Q: What is the target, and where is its site?

A: It is a single-stranded DNA-binding protein from Methanobrevibacter sp. The site lies mostly on strands, where aromatic and charged side chains mingle. Every structure and outcome here is computed rather than measured.

Q: The target sequence is: MGNINNIVLEGNLTAAAILSRWTDGTPYCRFTIANNESYKNQDGQWQDITSFIDCQVKGAYAEAMAKHLLKGRHVTVTGRIKQNRWTDDQQQKHSAIYIKVNEISLAPGSFTPKTETPDAGPVTGPEPTENFDDLDAGIPF

The starting minibinder, with 73 residues, is: SEEPDGAMVRRYRRSFRPMGERHGLDFSEEQLRRMGRAWSDAVMESDDDDDGQALYEETFAEFAREYKAEQQS

How do they meet?

A: The binder's first helix runs past target D54, W86 and D89. Its second faces target W22, Y28 and R30, and its third also reaches W86.

Q: What is your best estimate for the binder edits M to Y at position 8, W to V at 39 and Q to Y at 53?

A: They weaken binding greatly, by this estimate, and no reliable pose emerges. Binder M8 normally lies against target D54, A96 and Y98, while binder W39 and Q53 touch target W86. A rigid ring at 8 may fit poorly, or valine may leave a gap, but the effects cannot be separated. The starting design remains the current lead.

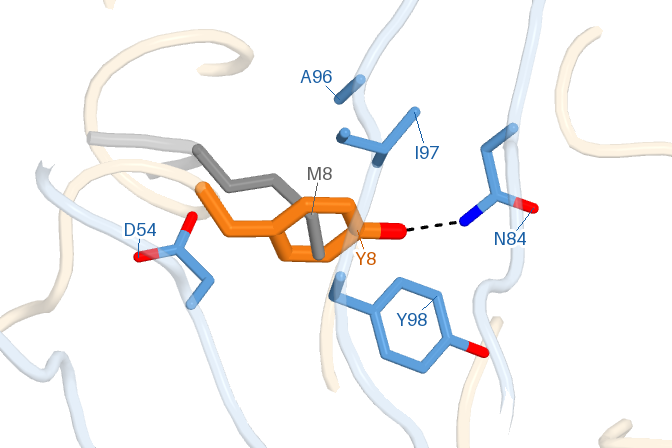
M to Y at position 8 near target D54, A96 and Y98, with the old side chain gray, the new one orange and target residues blue. Dashes in these pictures mark polar contacts in a single prediction; only those that persist from model to model count as bonds in the text.

Q: Does a candidate with R to D at position 14, L to A at 32 and S to M at 40 outperform the current lead?

A: No, they are predicted to perform alike, so the edits are dropped. Binder position 14 loses its salt bridge to target D136, and 32 has no lasting contact either way. Binder M40 trades serine's hydrogen bond to target R30 for packing against R30 and D54. The pose shifts, and gains may offset losses.

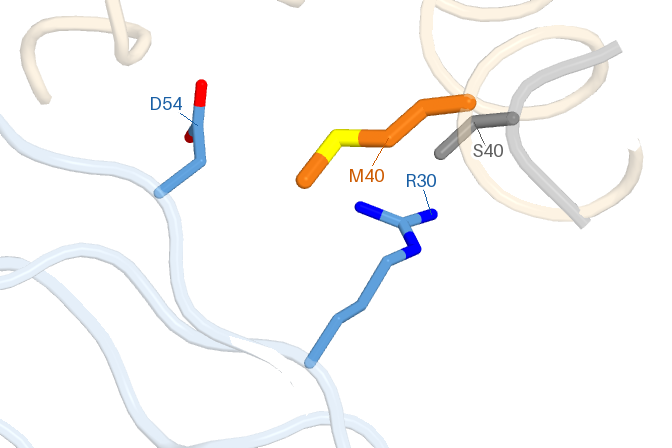
S to M at position 40, with target R30 and D54.

Q: True or false: W to F at position 39 with M to F at 44 would cost some binding.

A: False; it gains predicted binding and becomes the current lead. Binder F39, in the second helix, still rests on target W86. Binder F44 keeps methionine's contacts with target Y28, R30 and Q56, leaving W22 and reaching Y98. A flat ring may suit this tyrosine-bordered patch, though neither edit can take the credit alone.

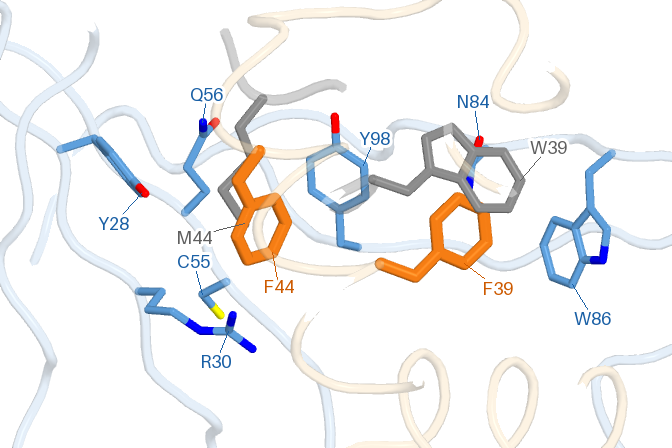
M to F at position 44 and W to F at 39, with target Y28, R30, Q56, W86 and Y98.

Q: Would A to T at position 7 with Y to L at 12 outcompete the current lead?

A: No, in the model it loses badly, with no dependable pose, and is discarded. Binder A7 only grazes target F52 and D54. Binder Y12 hydrogen-bonds to target N84 and lies against W86 and A96. Leucine has neither its ring nor its hydroxyl, a plausible cause, though threonine may contribute.

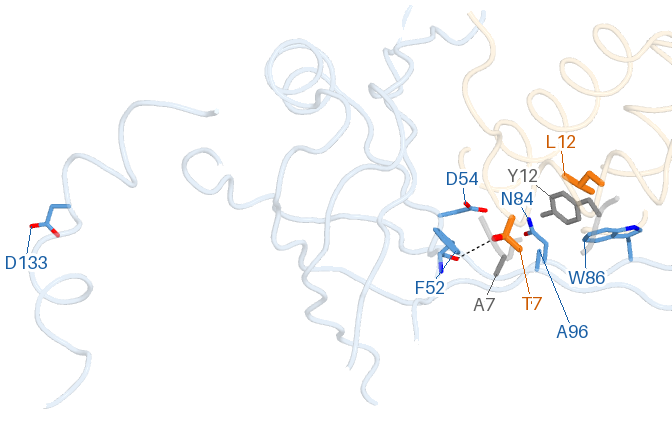
Y to L at position 12 and A to T at 7, with target F52, D54, N84, W86 and A96.

Q: What happens to binding with E to K at position 3, F to T at 44 and Q to M at 53?

A: It is predicted to fall steeply, so the current lead stands. No trustworthy pose remains. In the lead, binder E3 touches target A15, and binder Q53 hydrogen-bonds to the backbone of target T87, which methionine's side chain cannot do. Small, polar threonine would also cover less of the patch under binder F44. Any of these edits could matter.

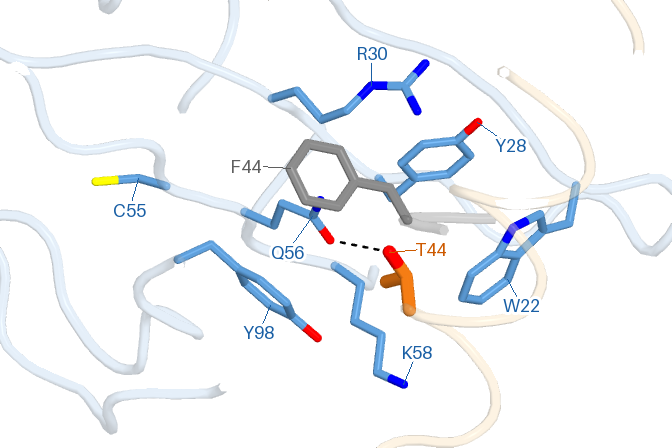
F to T at position 44, with target Y28, R30, Q56 and Y98.

Q: Do you estimate that D to L at position 47 with G to W at 52 strengthens, weakens or preserves binding?

A: It weakens it, by this estimate, and is not kept. Binder D47, in a loop, loses its salt bridges with target K58 and K100, and leucine offers no steady replacement. Binder W52 leans on target N84, but glycine's backbone hydrogen bonds to target N84 and R85 disappear. New packing apparently fails to repay these polar losses.

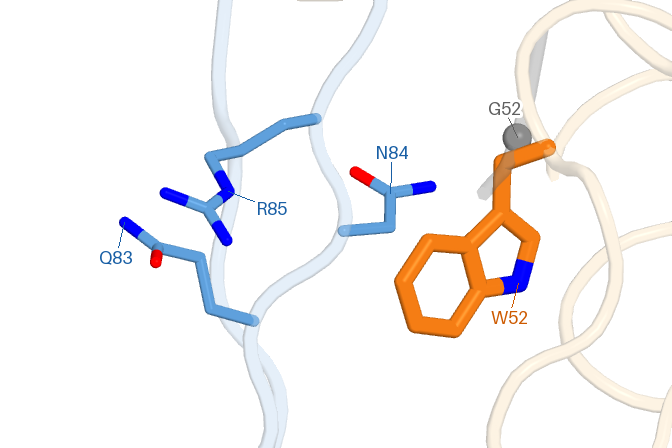
G to W at position 52, with target Q83, N84 and R85.

Q: Does D to E at position 5, with R to T at 11 and F to K at 39, outperform the current lead?

A: No, it is predicted to underperform by far, lacks a convincing pose and is set aside. Binder D5 has no regular contact to lose. Binder R11 hydrogen-bonds to the backbone of target S95, which threonine may be too short to reach. Lysine at 39 puts a charge where a ring meets target W86. Either could be responsible.

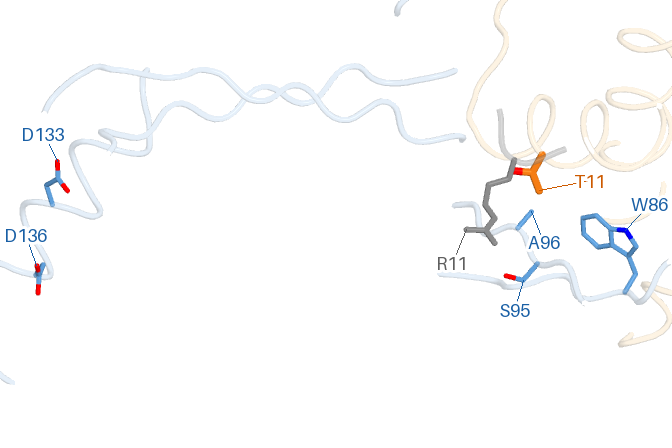
R to T at position 11, with target W86, S95, A96 and D136.

Q: True or false: Y to M at position 12 would cost some binding.

A: True, much predicted binding is lost, along with any clear pose, so the tyrosine stays. This lone edit shows how much rests on binder Y12. Methionine, like leucine, is hydrophobic but cannot reproduce a ring against target W86 and A96 plus a hydrogen bond to N84. Which feature matters more is unresolved.

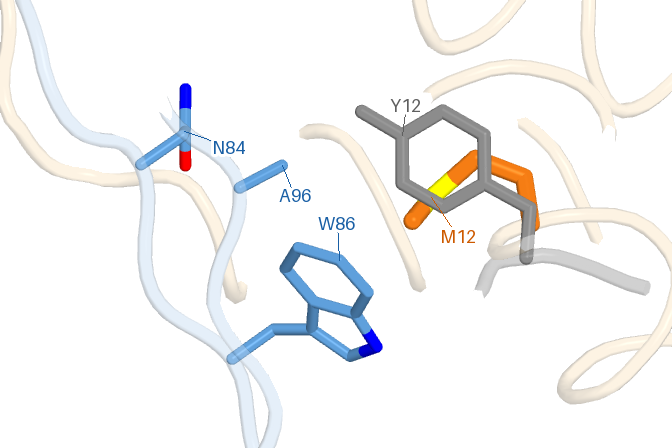
Y to M at position 12, with target N84, W86 and A96.

Q: Would E to M at position 45 outcompete the current lead?

A: Yes, the prediction says it would, and it becomes the current lead. Binder E45 touches only target W22, whereas methionine spreads across W22, T26, Y28 and K58. A flexible, uncharged chain probably suits those rings and the lysine's hydrocarbon stem better than a carboxylate does. Nearby, binder S40 switches its hydrogen bond from target R30 to Q56, and binder F44 moves from target R30 toward V57.

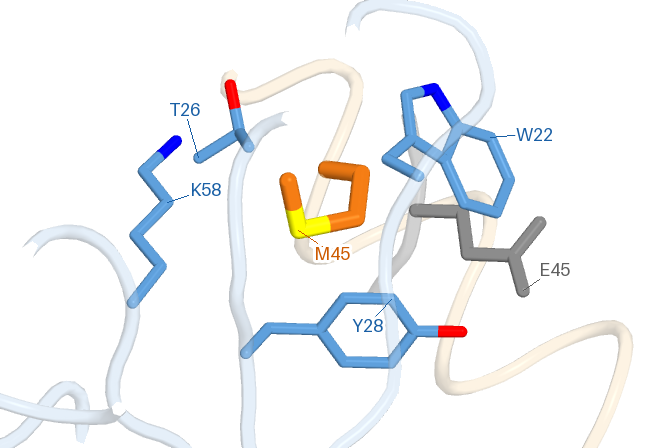
E to M at position 45, with target W22, T26, Y28 and K58.

Q: What happens to binding with F to I at position 44?

A: It likely stays put, according to the model, and phenylalanine is retained. Binder F44 now covers target Q56, V57, K58, Y98 and K100, while isoleucine settles on Y28, R30 and Q56. An aromatic ring therefore seems optional here, with a sizeable hydrophobic side chain able to find another seat.

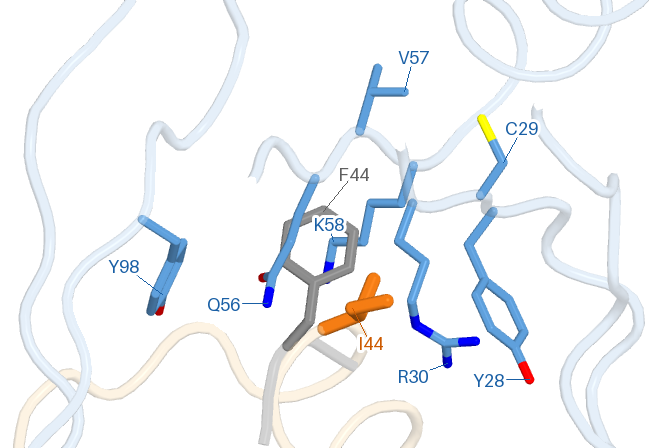
F to I at position 44, with target Y28, R30, Q56, V57, K58 and Y98.

Q: What is your estimate for A to P at position 7, D to E at 49 and E to R at 62?

A: They strengthen binding, by this estimate, and all three pass into the current lead. Binder P7 nestles against target F52 and D54, replacing alanine's backbone hydrogen bond to D54. Proline is often tolerated near the start of a helix, as here. Binder position 49 loses its salt bridge to target K82, and 62 stays without steady contact. The proline's packing may explain the gain, but it is not isolated.

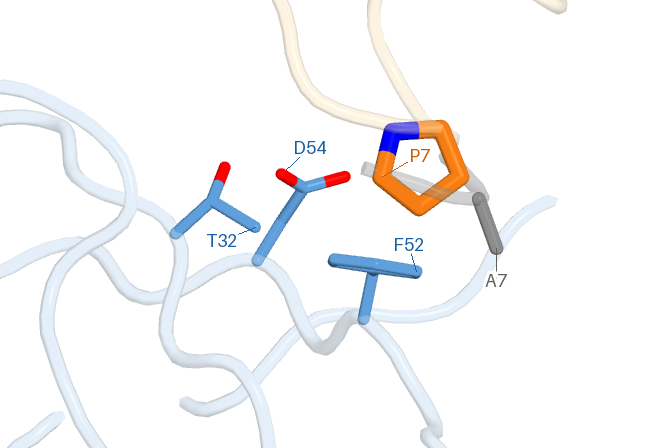
A to P at position 7, with target T32, F52 and D54.

Q: Does E to D at position 2, with M to R at 19 and R to L at 37, outperform the current lead?

A: No, their predicted binding is similar, and the lead is unchanged. Binder position 2 makes no persistent contact, and arginine at 19 touches target D89 much as methionine does. Leucine at 37 still meets target R30 while removing a nearby like charge. That relief brings no evident benefit in this combination.

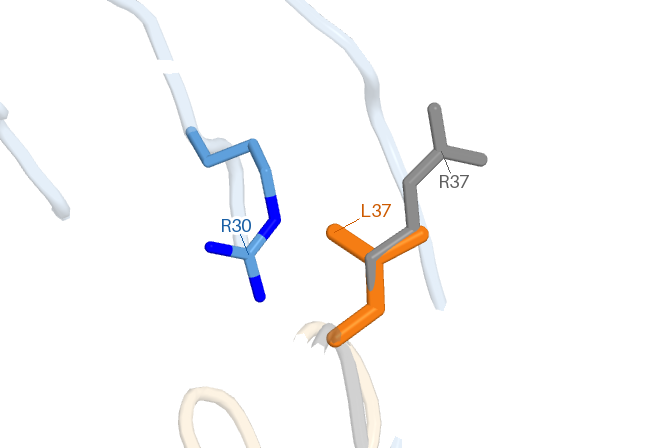
R to L at position 37 beside target R30, with the old binder overlaid on the new pose.

Q: True or false: R to Q at position 11 would cost some binding.

A: False; predicted binding is retained, though arginine stays in the lead. Binder Q11 gives up contact with target A96 but keeps the packing on W86 and the hydrogen bond to the S95 backbone. This suggests that reach and a hydrogen-bond donor matter more than positive charge.

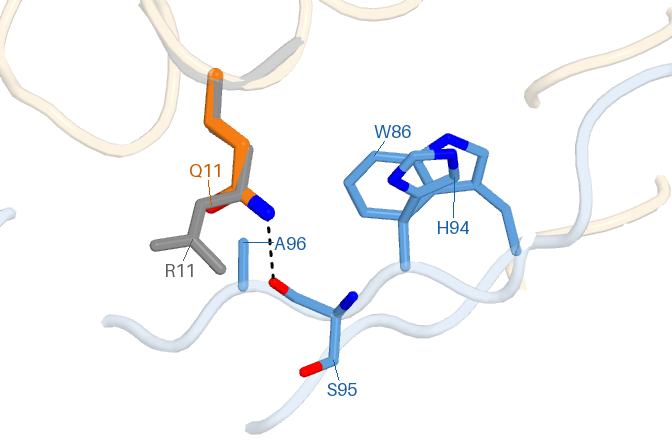
R to Q at position 11, with target W86, H94, S95 and A96.

Q: Would S to D at position 1 with R to Q at 11 outcompete the current lead?

A: Plausibly not; the models look evenly matched, and neither edit is adopted. Glutamine again holds target W86 and S95. The binder's first residue has no stable target contact in either form, which probably explains why its added charge matters little.

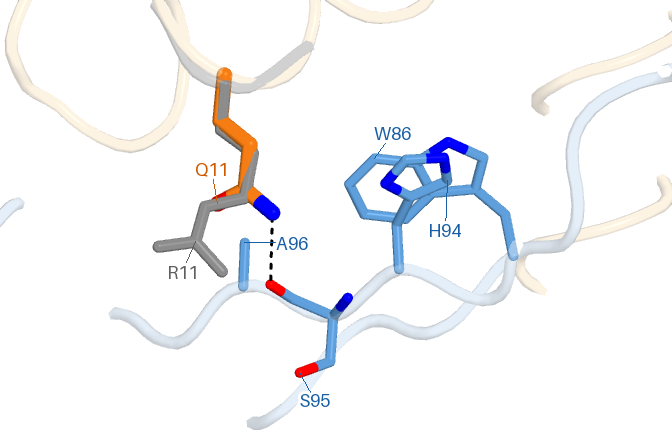
R to Q at position 11 in this candidate, with target W86, H94, S95 and A96.

Q: What happens to binding with R to E at position 37 and Y to L at 56?

A: It goes down in the prediction, so both edits are dropped. Binder E37 gains a salt bridge with target R30, and binder L56 still touches target W86. However, binder M19 and H23 lose their contacts with target D89. The smaller leucine may support this region less well, but the cause is uncertain.

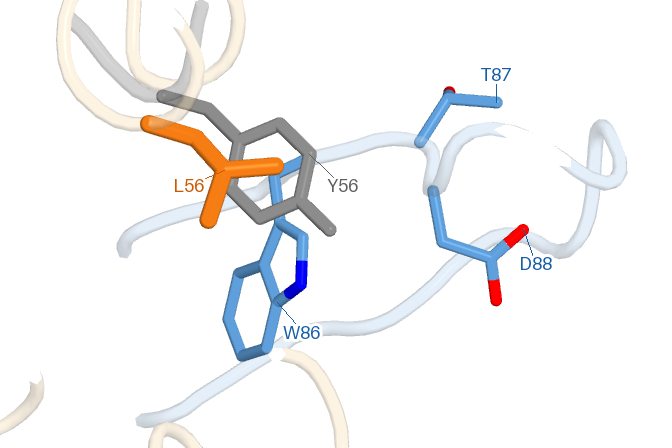
Y to L at position 56, with target W86, T87 and D88.

Q: By your estimate, does M to R at position 8 strengthen, weaken or preserve binding?

A: It sharply weakens predicted binding, leaves no credible pose and is rejected. Binder M8 lies against target D54 and Y98, with its backbone hydrogen-bonded to D54. Arginine might seem a natural partner for that aspartate, but the spot may be too snug for a larger polar group. That would also fit the earlier candidate carrying tyrosine here.

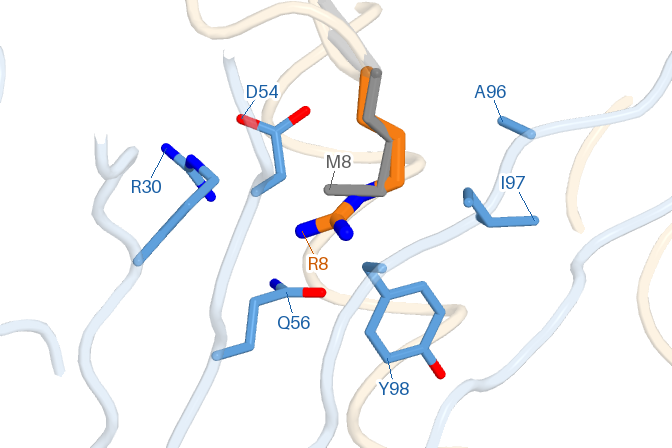
M to R at position 8 near target D54, A96 and Y98, with the variant overlaid on the earlier design's pose.

Q: Which design comes out best overall?

A: The current lead, which has a confidently modelled interface and far better predicted binding than the start. It carries P7, F39, F44, M45, E49 and R62, and its sequence is: SEEPDGPMVRRYRRSFRPMGERHGLDFSEEQLRRMGRAFSDAVFMSDDEDDGQALYEETFARFAREYKAEQQS

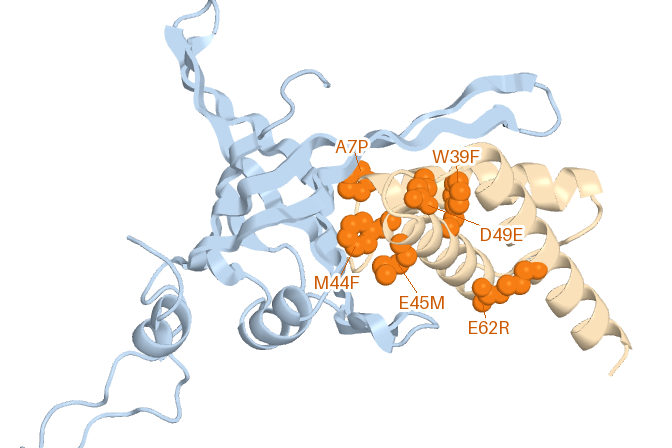
The whole final complex, with the target pale blue, the binder pale orange and side chains that differ from the start as orange spheres.

Q: What does this target want from a binder?

A: The predictions favor surrounding target W86 with binder Y12, a ring at 39, probably Y56, and a long hydrogen-bond donor, R or Q, at 11. They favor binder M8 against target D54 and Y98, possibly helped by P7. The second helix does best with hydrophobic side chains: F or I at 44, and M at 45 against target W22 and Y28.

With less certainty, they favor keeping binder D47 by target K58 and K100, G52 against the target backbone, and Q53 by target T87. They argue against leucine or methionine at binder position 12, against arginine at 8, and against assuming that an extra salt bridge to target R30 ensures an improvement.